Client: The target is a bacterial cytochrome c-552/4 domain-containing protein: MKRRFSPLVLLSTLALATGLIGQDFTYVGAAKCAICHKTEKQGQQYPIWQGTKHSQSFAALSSPQAAVVAKQANVQNPVESLDCLKCHAPLYEKAAELKAEGVTCEVCHGPGSEYKKLNIMKDKALSKQNGLIIYDSQDAIQKQCLTCHANAHGKSFDFAAALEKIKHNKPAE

The starting nanobody is: DVQLQESGGGLVQAGGSLRLSCAASGSVSKFLYLGWWRQAPGKEREFVARILGGEYTYLADSVKGRFTISIDSAENTLALQMNRLKPEDTAVYYCFAAGISAYWGQGTQVTVSS

A model of the two together, with the target as the first chain:
Amino acid sequence: MKRRFSPLVLLSTLALATGLIGQDFTYVGAAKCAICHKTEKQGQQYPIWQGTKHSQSFAALSSPQAAVVAKQANVQNPVESLDCLKCHAPLYEKAAELKAEGVTCEVCHGPGSEYKKLNIMKDKALSKQNGLIIYDSQDAIQKQCLTCHANAHGKSFDFAAALEKIKHNKPAE
Amino acid sequence: DVQLQESGGGLVQAGGSLRLSCAASGSVSKFLYLGWWRQAPGKEREFVARILGGEYTYLADSVKGRFTISIDSAENTLALQMNRLKPEDTAVYYCFAAGISAYWGQGTQVTVSS
């Protein structure tokens, strides 16, 4: 009987092991953030977000106003159009079940499956290692905003005014 | 393929109350977003209230303290309790449900007389 083992089979075994080292984080939805980001003492990040247009951005695609915009853009069904969803429900591809929350915490901060855990969340460095995106400059914040707001509906974008509407800083301590 | 049916609209005097209900052909609890929107004649449809994930409510400023949104699990309905109604609340009220897809009810008329 001929040999059953080759050097190429050993290389395939190594490739499988390296493929398993990759850590994929998943999206959990904005409701999971409310557990620790709701109260005045915590900084009310979730209630602030609820009051923004970001929390309504997917629902807006179903409005009569959106039907007018869609007709002008030759879009038949905005709630299923990738051109609309990339800004109105950015998780449409990676977490389609979360589309109805609109532009959520995880759109800006990354998928929270690991960093939502209490022992990770209370450690900033550990949170960053586990998928949390923290914005450490105005330029970094603006760059994220412009992924959708650069040419949205032919309107100019006032970054300073927009930031004031959606900022949710931690309380001073 | 999900159908939403509103009920409980009607004519009421200012200061009165109404309770709207929205039934779904499937379970209302499967929808991540459950809400109420309204449209007055000649105006754009506007947000009134929502529940996210069956738990987190949010109400428009114009109705805070007067309206309450809830899920009636026993009846499998979304409800809107409207108290201290004003003539400005006169509109067609629409149930809205969304998850992977989005659905509107046909609407129920609420008329508040002065």
């Amino acid at each position: 009987m001929k040999r059953r083992f080759s050097p190429l089979v050993l290389l395939s075994t190594l490739a499988l092991a390296t493929g398993l080292i990759g850590q994929d984080f998943t999206y959990v939805g904005a409701a999971k953030c409310a557990i620790c980001h709701k109260t005045e003492k915590q900084g009310q990040q979730y209630p602030i977000w609820q009051g923004t247009k970001h929390s309504q951005s997917f629902a807006a695609l179903s409005s009569p106003q959106a039907a007018v915009v869609a007709k002008q853009a030759n879009v038949q069904n905005p709630v299923e159009s990738l051109d609309c969803l990339k800004c109105h429900a950015p998780l449409y591809e990676k977490a389609a079940e979360l589309k109805a929350e609109g532009v959520t915490c995880e759109v800006c901060h990354g998928p929270g499956s690991e960093y939502k855990k209490l022992n990770i969340m209370k450690d900033k460095a550990l949170s960053k290692q586990n998928g949390l995106i923290i914005y450490d400059s105005q330029d970094a914040i603006q760059k994220q905003c412009l992924t959708c707001h650069a040419n949205a509906h032919g309107k100019s974008f006032d970054f300073a005014a927009a930031l004031e509407k959606i900022k949710h800083n931690k309380p001073a301590e | 393929d999900v159908q939403l049916q509103e009920s409980g609209g009607g004519l009421v005097q200012a200061g009165g109350s109404l309770r709207l209900s929205c039934a779904a052909s499937g379970s209302v609890s499967k929808f991540l977003y459950l809400g109420w929107w309204r449209q007055a004649p000649g105006k754009e449809r506007e947000f009134v209230a929502r529940i996210l994930g069956g738990e987190y409510t949010y109400l428009a400023d114009s109705v805070k303290g007067r309206f309450t949104i809830s899920i009636d699990s026993a009846e499998n309905t979304l409800a809107l309790q409207m108290n201290r109604l004003k003539p400005e609340d006169t509109a067609v009220y629409y149930c809205f449900a969304a998850g992977i897809s989005a659905y509107w009810g046909q609407g129920t008329q609420v008329t508040v007389s002065s």

Consultant: Every structure and outcome here is a prediction, and none rests on measured binding.

Client: Numbering sequentially along each chain, what does Ile100→Thr in the binder's CDR3 do?

Consultant: Predicted affinity is higher than for the starting design. Ile100 makes a backbone hydrogen bond to target Lys99, and threonine keeps it while also settling against target Ala96. A smaller, more polar side chain may sit more comfortably beside this helix. The variant becomes the best design so far.

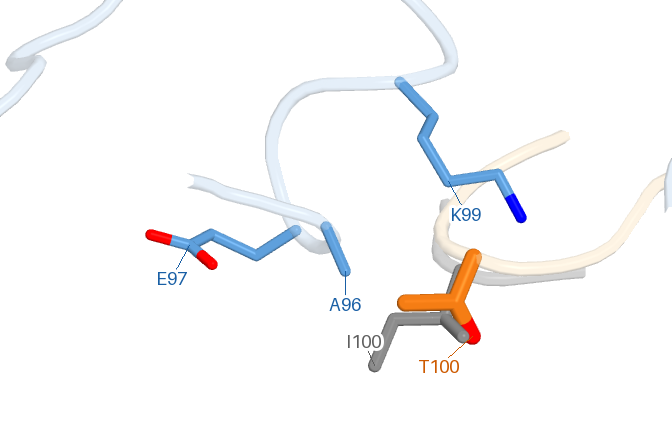
Ile100→Thr, with the old side chain in gray, the new one in orange, and target Ala96, Glu97 and Lys99 in blue. In every panel, a dashed line is a polar contact in that particular model; some don't hold up in repeat predictions, and the text doesn't count them.

Client: What about adding Leu32→Arg in CDR1?

Consultant: That variant is far inferior by the score. Leucine lies against target Leu98, Ala100 and Glu101. Arginine forms a salt bridge with Glu101 but gives up the nonpolar neighbors. Burying charges costs them their water, so the bridge probably cannot repay the lost hydrophobic packing. Leu32 stays.

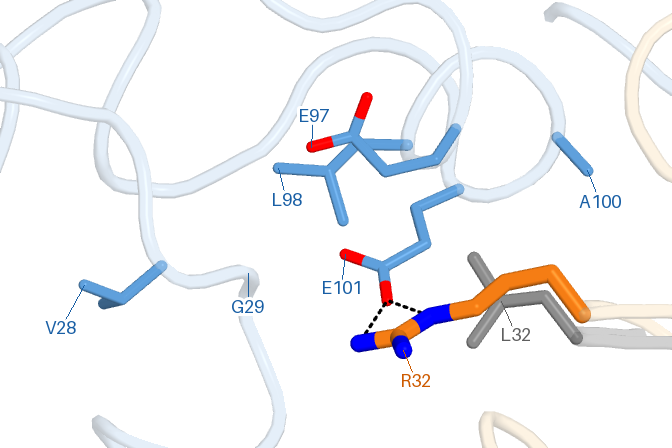
Leu32→Arg beside target Glu97, Leu98, Ala100 and Glu101.

Client: And Thr100→Val?

Consultant: Predicted affinity is lower, so threonine remains. Valine keeps the backbone bond to target Lys99 but loses the contact with target Ala96. It has nearly threonine's shape, with a methyl in place of the hydroxyl, which suggests that small differences in how the residue sits decide whether it meets Ala96.

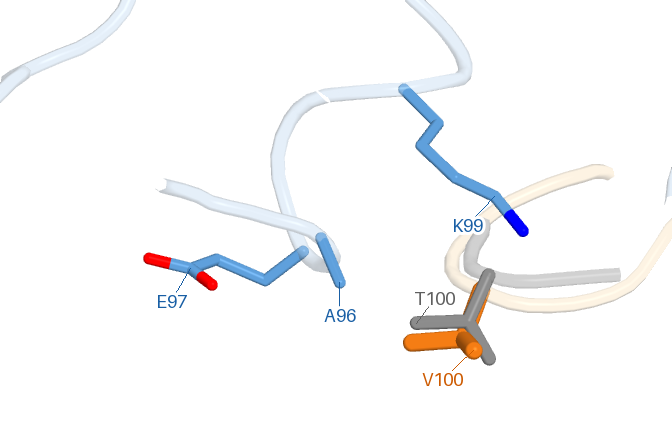
Thr100→Val near target Ala96, Glu97 and Lys99.

Client: How does Gly99→Arg, next door in CDR3, fare?

Consultant: It is superior by the score and joins Thr100 in the best design so far. Glycine only grazes target Phe58, Lys99 and Ala100. Arginine rests against target Glu97, and its backbone hydrogen-bonds to the backbone of target Ala100. The acidic neighbor may suit its positive charge, although no salt bridge is modelled. Replacing a flexible glycine may also steady the loop.

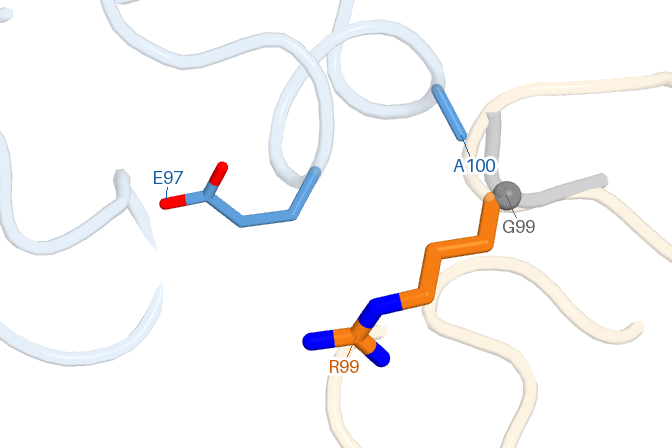
Gly99→Arg with target Glu97 and Ala100.

Client: What happens with Leu32→His?

Consultant: Predicted affinity is much lower, and leucine is kept. Histidine touches and hydrogen-bonds to target Glu101 but leaves target Leu98 and Ala100. Elsewhere, binder Tyr33 gains contact with target Ala100, and binder Ala102 with target Phe58. However, hydrogen bonds disappear from binder Arg50, Arg99 and Trp104 to target Gln50, Ala100 and Ser62, respectively. Again, a polar contact seems a poor exchange for leucine's packing.

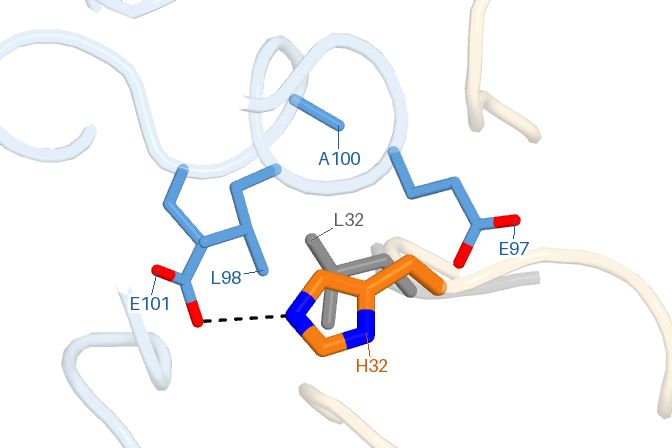
Leu32→His among target Glu97, Leu98, Ala100 and Glu101.

Client: And Tyr56→Val in the binder's CDR2?

Consultant: By the score it is far inferior, so tyrosine stays. The aromatic side chain spans target Ala31, Ala34 and Tyr46, whereas valine falls short of Ala34. Binder Tyr33 picks up target Ala100, but the same hydrogen bonds are lost as with His32. Alanines protrude very little, so covering this patch probably takes a large side chain.

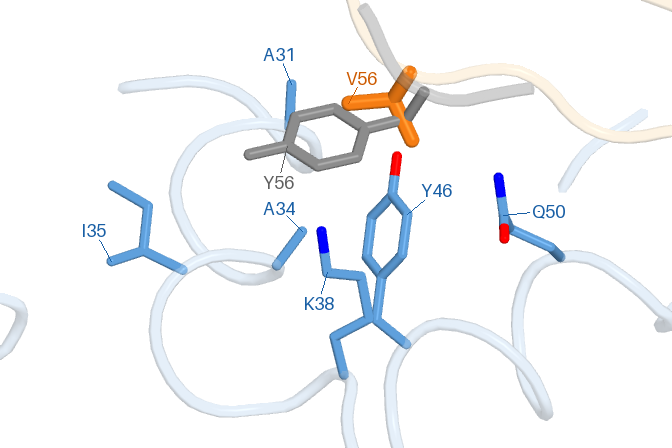
Tyr56→Val facing target Ala31, Ala34 and Tyr46.

Client: What does Leu32→Arg do together with Leu52→Pro in CDR2?

Consultant: The pair gives much lower predicted affinity, and neither is carried forward. Arg32 forms its salt bridge with target Glu101 and touches Leu98, but loses Ala100. Binder Leu52 leans on target Trp49, while proline leaves it and merely brushes target Tyr46 and Gln50. Binder Trp104 also loses a hydrogen bond to target Ser62. Arg32 is harmful by itself in the earlier variant, so proline's share is unclear.

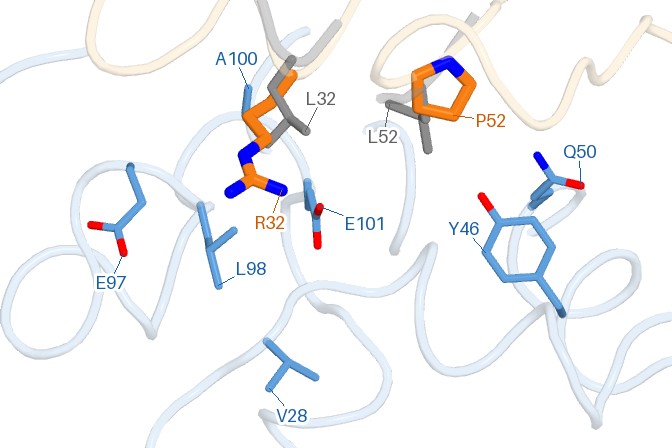
Leu32→Arg and Leu52→Pro with target Tyr46, Gln50, Leu98, Ala100 and Glu101.

Client: How about Leu52→Phe with Tyr58→Trp, both in CDR2?

Consultant: This variant is superior by the score, and both substitutions enter the best design so far. Phe52 keeps the contact with target Trp49 and extends to Glu101. Trp58 covers target Gln50 and Gly51, as tyrosine does, and adds Pro47. Binder Arg50 also gains a hydrogen bond to target Gln56. The larger aromatic surfaces plausibly cover more of these helices, and proline is a common partner for tryptophan's ring. Because the changes come together, neither gets the credit alone.

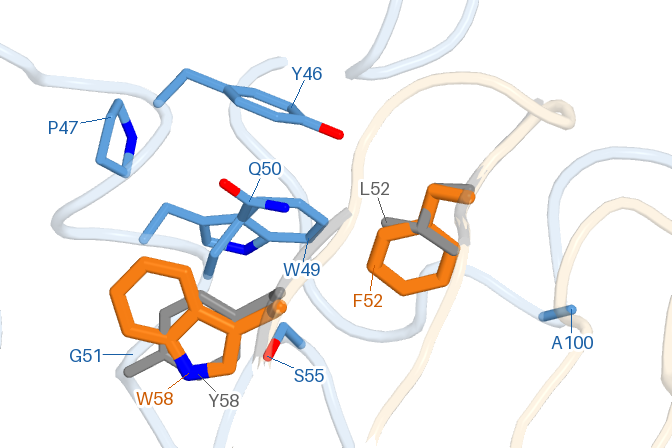
Leu52→Phe and Tyr58→Trp alongside target Pro47, Trp49, Gln50 and Gly51.

Client: What comes of Tyr33→Asp in CDR1, combined with Phe52→Leu?

Consultant: It is far inferior by the score, and both are set aside. In the best design so far, Tyr33 hydrogen-bonds to target Gln56 and lies against it and Ala59, while Phe52 meets target Trp49 and Glu101. The variant cannot be placed reliably on the target, so its contacts are unknown. Earlier designs accommodate Leu52, which makes Asp33 the likelier cause, though this variant does not isolate it.

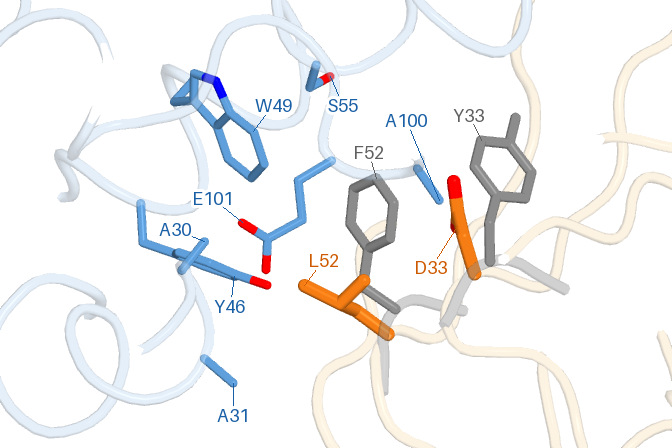
Tyr33→Asp and Phe52→Leu with target Trp49, Ser55, Ala100 and Glu101.

Client: And Thr100→Leu?

Consultant: Predicted affinity is essentially unchanged, so threonine keeps its place. Leucine retains both the contact with target Ala96 and the backbone bond to target Lys99, although binder Arg99 loses its backbone bond to target Ala100. The hydroxyl therefore looks dispensable. What threonine and leucine share, and isoleucine and valine lack, is contact with Ala96.

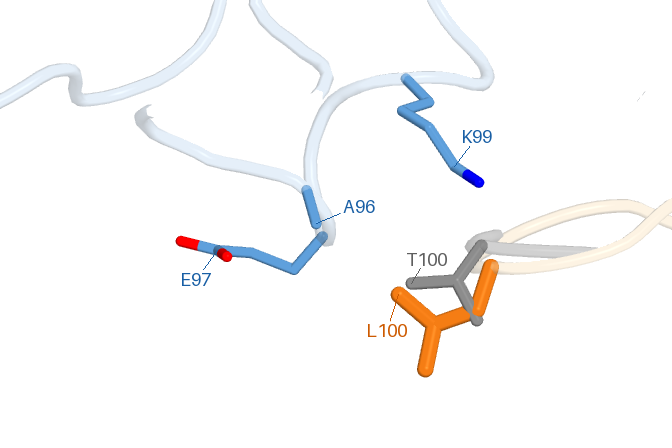
Thr100→Leu next to target Ala96, Glu97 and Lys99.

Client: What is the effect of Trp58→Leu?

Consultant: The variant is inferior by the score, and tryptophan stays. Leucine holds on to target Gln50 but misses Pro47 and Gly51. Binder Thr57 loses its backbone hydrogen bond to target Gln50, and binder Trp104 a bond to target Ser62. A broad, flat ring seems to match this stretch of helix better than a branched chain.

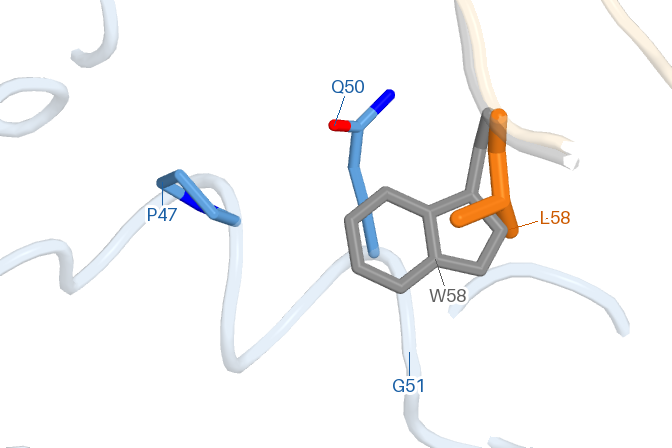
Trp58→Leu beside target Pro47, Gln50 and Gly51.

Client: How does Tyr56→Ile compare?

Consultant: It has lower predicted affinity and is not adopted. Like valine, isoleucine touches target Ala31 and Tyr46 without reaching Ala34. Binder Trp58 gains a hydrogen bond to the backbone of target Gln50, while binder Thr57 loses its bond to that residue. Hydrophobicity apparently cannot replace tyrosine's reach.

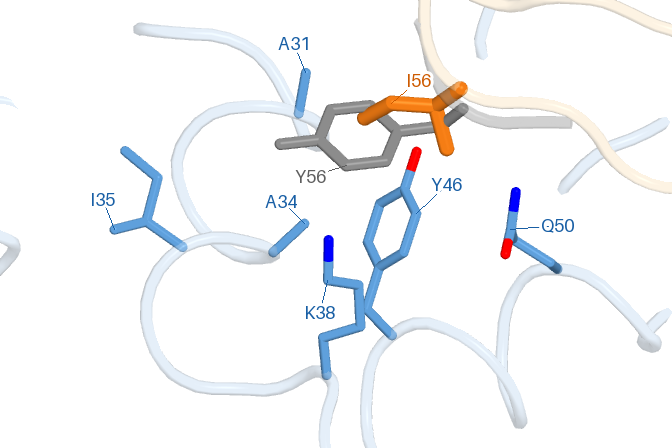
Tyr56→Ile near target Ala31, Ala34, Tyr46 and Gln50.

Client: What about Tyr33→Pro?

Consultant: The score rates it far inferior, so tyrosine remains. No dependable model of the complex emerges, leaving no new contacts to interpret. Proline is unlikely to reproduce tyrosine's hydrogen bond to target Gln56 or its packing there and on Ala59, and it may also distort the CDR1 backbone.

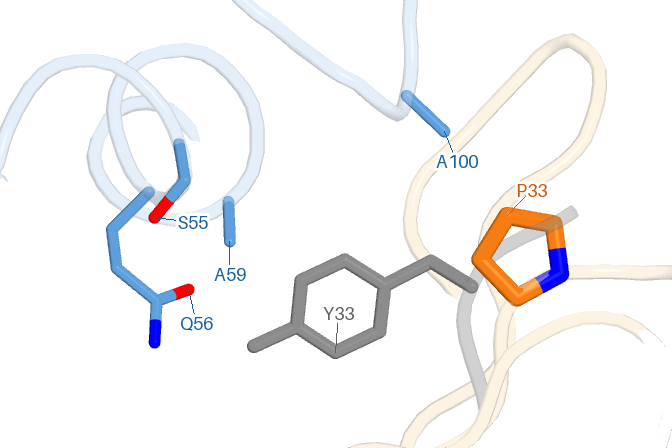
Tyr33→Pro, laid onto the earlier design's pose, with target Ser55, Gln56, Ala59 and Ala100.

Client: And Tyr33→Phe?

Consultant: Predicted affinity is much lower here too, and Tyr33 is retained. Phenylalanine keeps the ring and removes only the hydroxyl, yet the binder's placement becomes uncertain. This points to the hydrogen bond with target Gln56 as an anchor, though without a trustworthy structure that remains an inference.

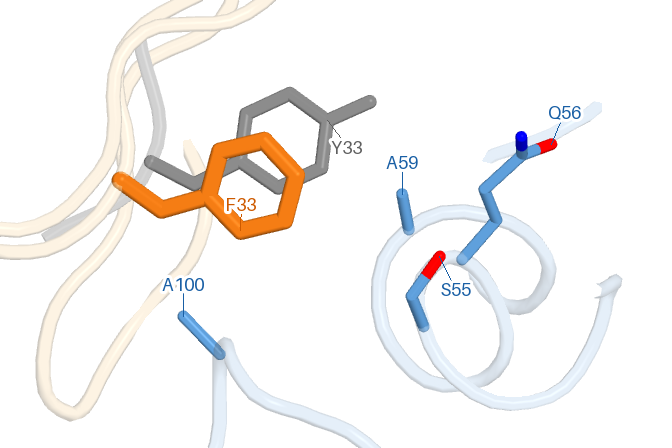
Tyr33→Phe with target Ser55, Gln56, Ala59 and Ala100.

Client: What does Tyr56→Asp do?

Consultant: It is far inferior by the score and is dropped. Aspartate hydrogen-bonds to target Tyr46 and Gln50 and still touches Tyr46, but abandons Ala31 and Ala34. Binder Trp37 gains contact with target Ala59. Meanwhile, target Gln56 loses its packing with binder Tyr33 and its bond to binder Arg50, and binder Thr57 loses its bond to target Gln50. A short, charged side chain seems ill suited to this largely nonpolar patch, even with new hydrogen bonds.

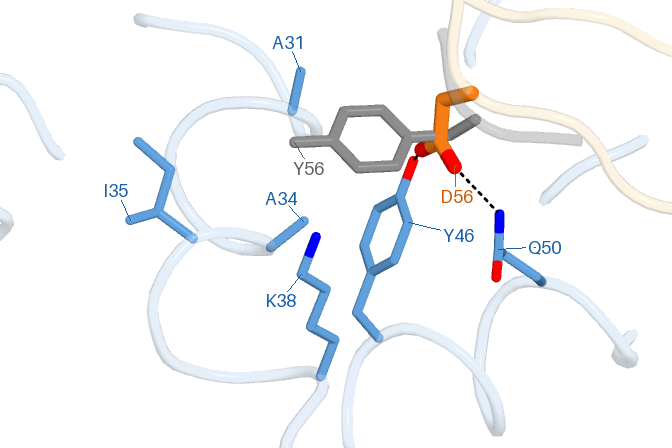
Tyr56→Asp among target Ala31, Ala34, Tyr46 and Gln50.

Client: How does Leu32→Arg fare with Arg99, Phe52 and Trp58 in the binder?

Consultant: Predicted affinity is again much lower, so leucine stays. Arginine pairs with target Glu101 at the expense of Leu98 and Ala100. Binder Tyr33 no longer packs against target Gln56, binder Arg50 loses its bond to that residue, and binder Trp104 loses a bond to target Ser62. The improvements elsewhere do not rescue this substitution.

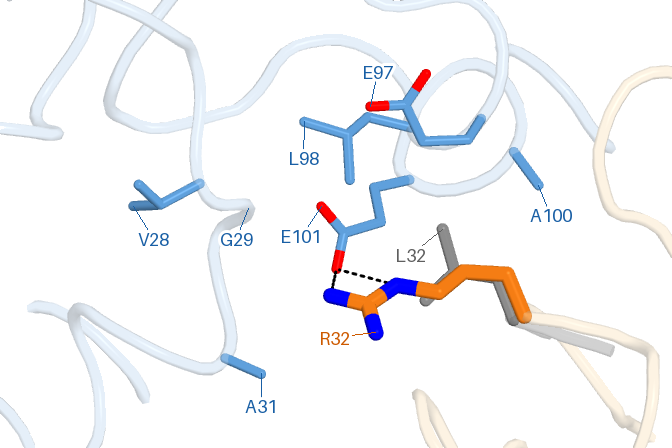
Leu32→Arg with target Glu97, Leu98, Ala100 and Glu101.

Client: Which design is best overall?

Consultant: The one carrying Leu52→Phe, Tyr58→Trp, Gly99→Arg and Ile100→Thr. It is far superior to the starting design by the score, and its interface is predicted with confidence. Its sequence is: DVQLQESGGGLVQAGGSLRLSCAASGSVSKFLYLGWWRQAPGKEREFVARIFGGEYTWLADSVKGRFTISIDSAENTLALQMNRLKPEDTAVYYCFAARTSAYWGQGTQVTVSS

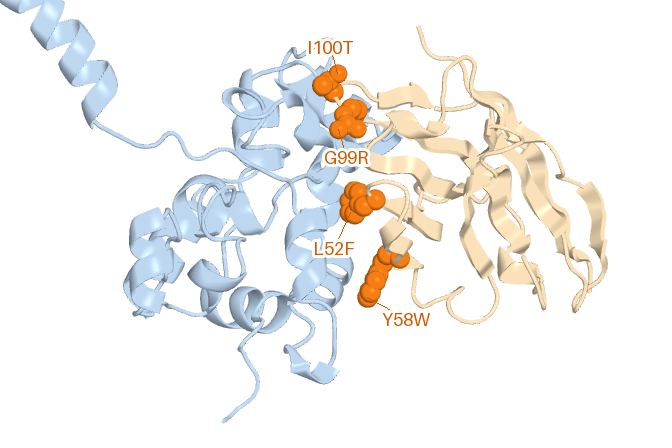
The whole final complex, with the target in pale blue, the binder in pale orange and the side chains that differ from the start as orange spheres.

Client: What does this target want from a binder?

Consultant: The predictions favor broad packing across its helices, secured by particular hydrogen bonds. In CDR1, that means leucine at 32 against target Leu98 and Ala100, and tyrosine at 33, hydroxyl included, for target Gln56. In CDR2, they favor large aromatics: tyrosine at 56 across target Ala31, Ala34 and Tyr46, and tryptophan at 58 over target Pro47, Gln50 and Gly51. Phenylalanine at 52 fits against target Trp49, though its separate contribution is unresolved.

In CDR3, they favor arginine over glycine at 99, beside target Glu97, and threonine or leucine at 100 to meet target Ala96. Binder Glu44, Arg50, Thr57 and Trp104 supply further modelled hydrogen bonds, but no variant tests replacing them.

The predictions argue against replacing binder Tyr33, shrinking the rings at binder positions 56 and 58, and trading nonpolar packing at 32 or 56 for a salt bridge or extra hydrogen bonds.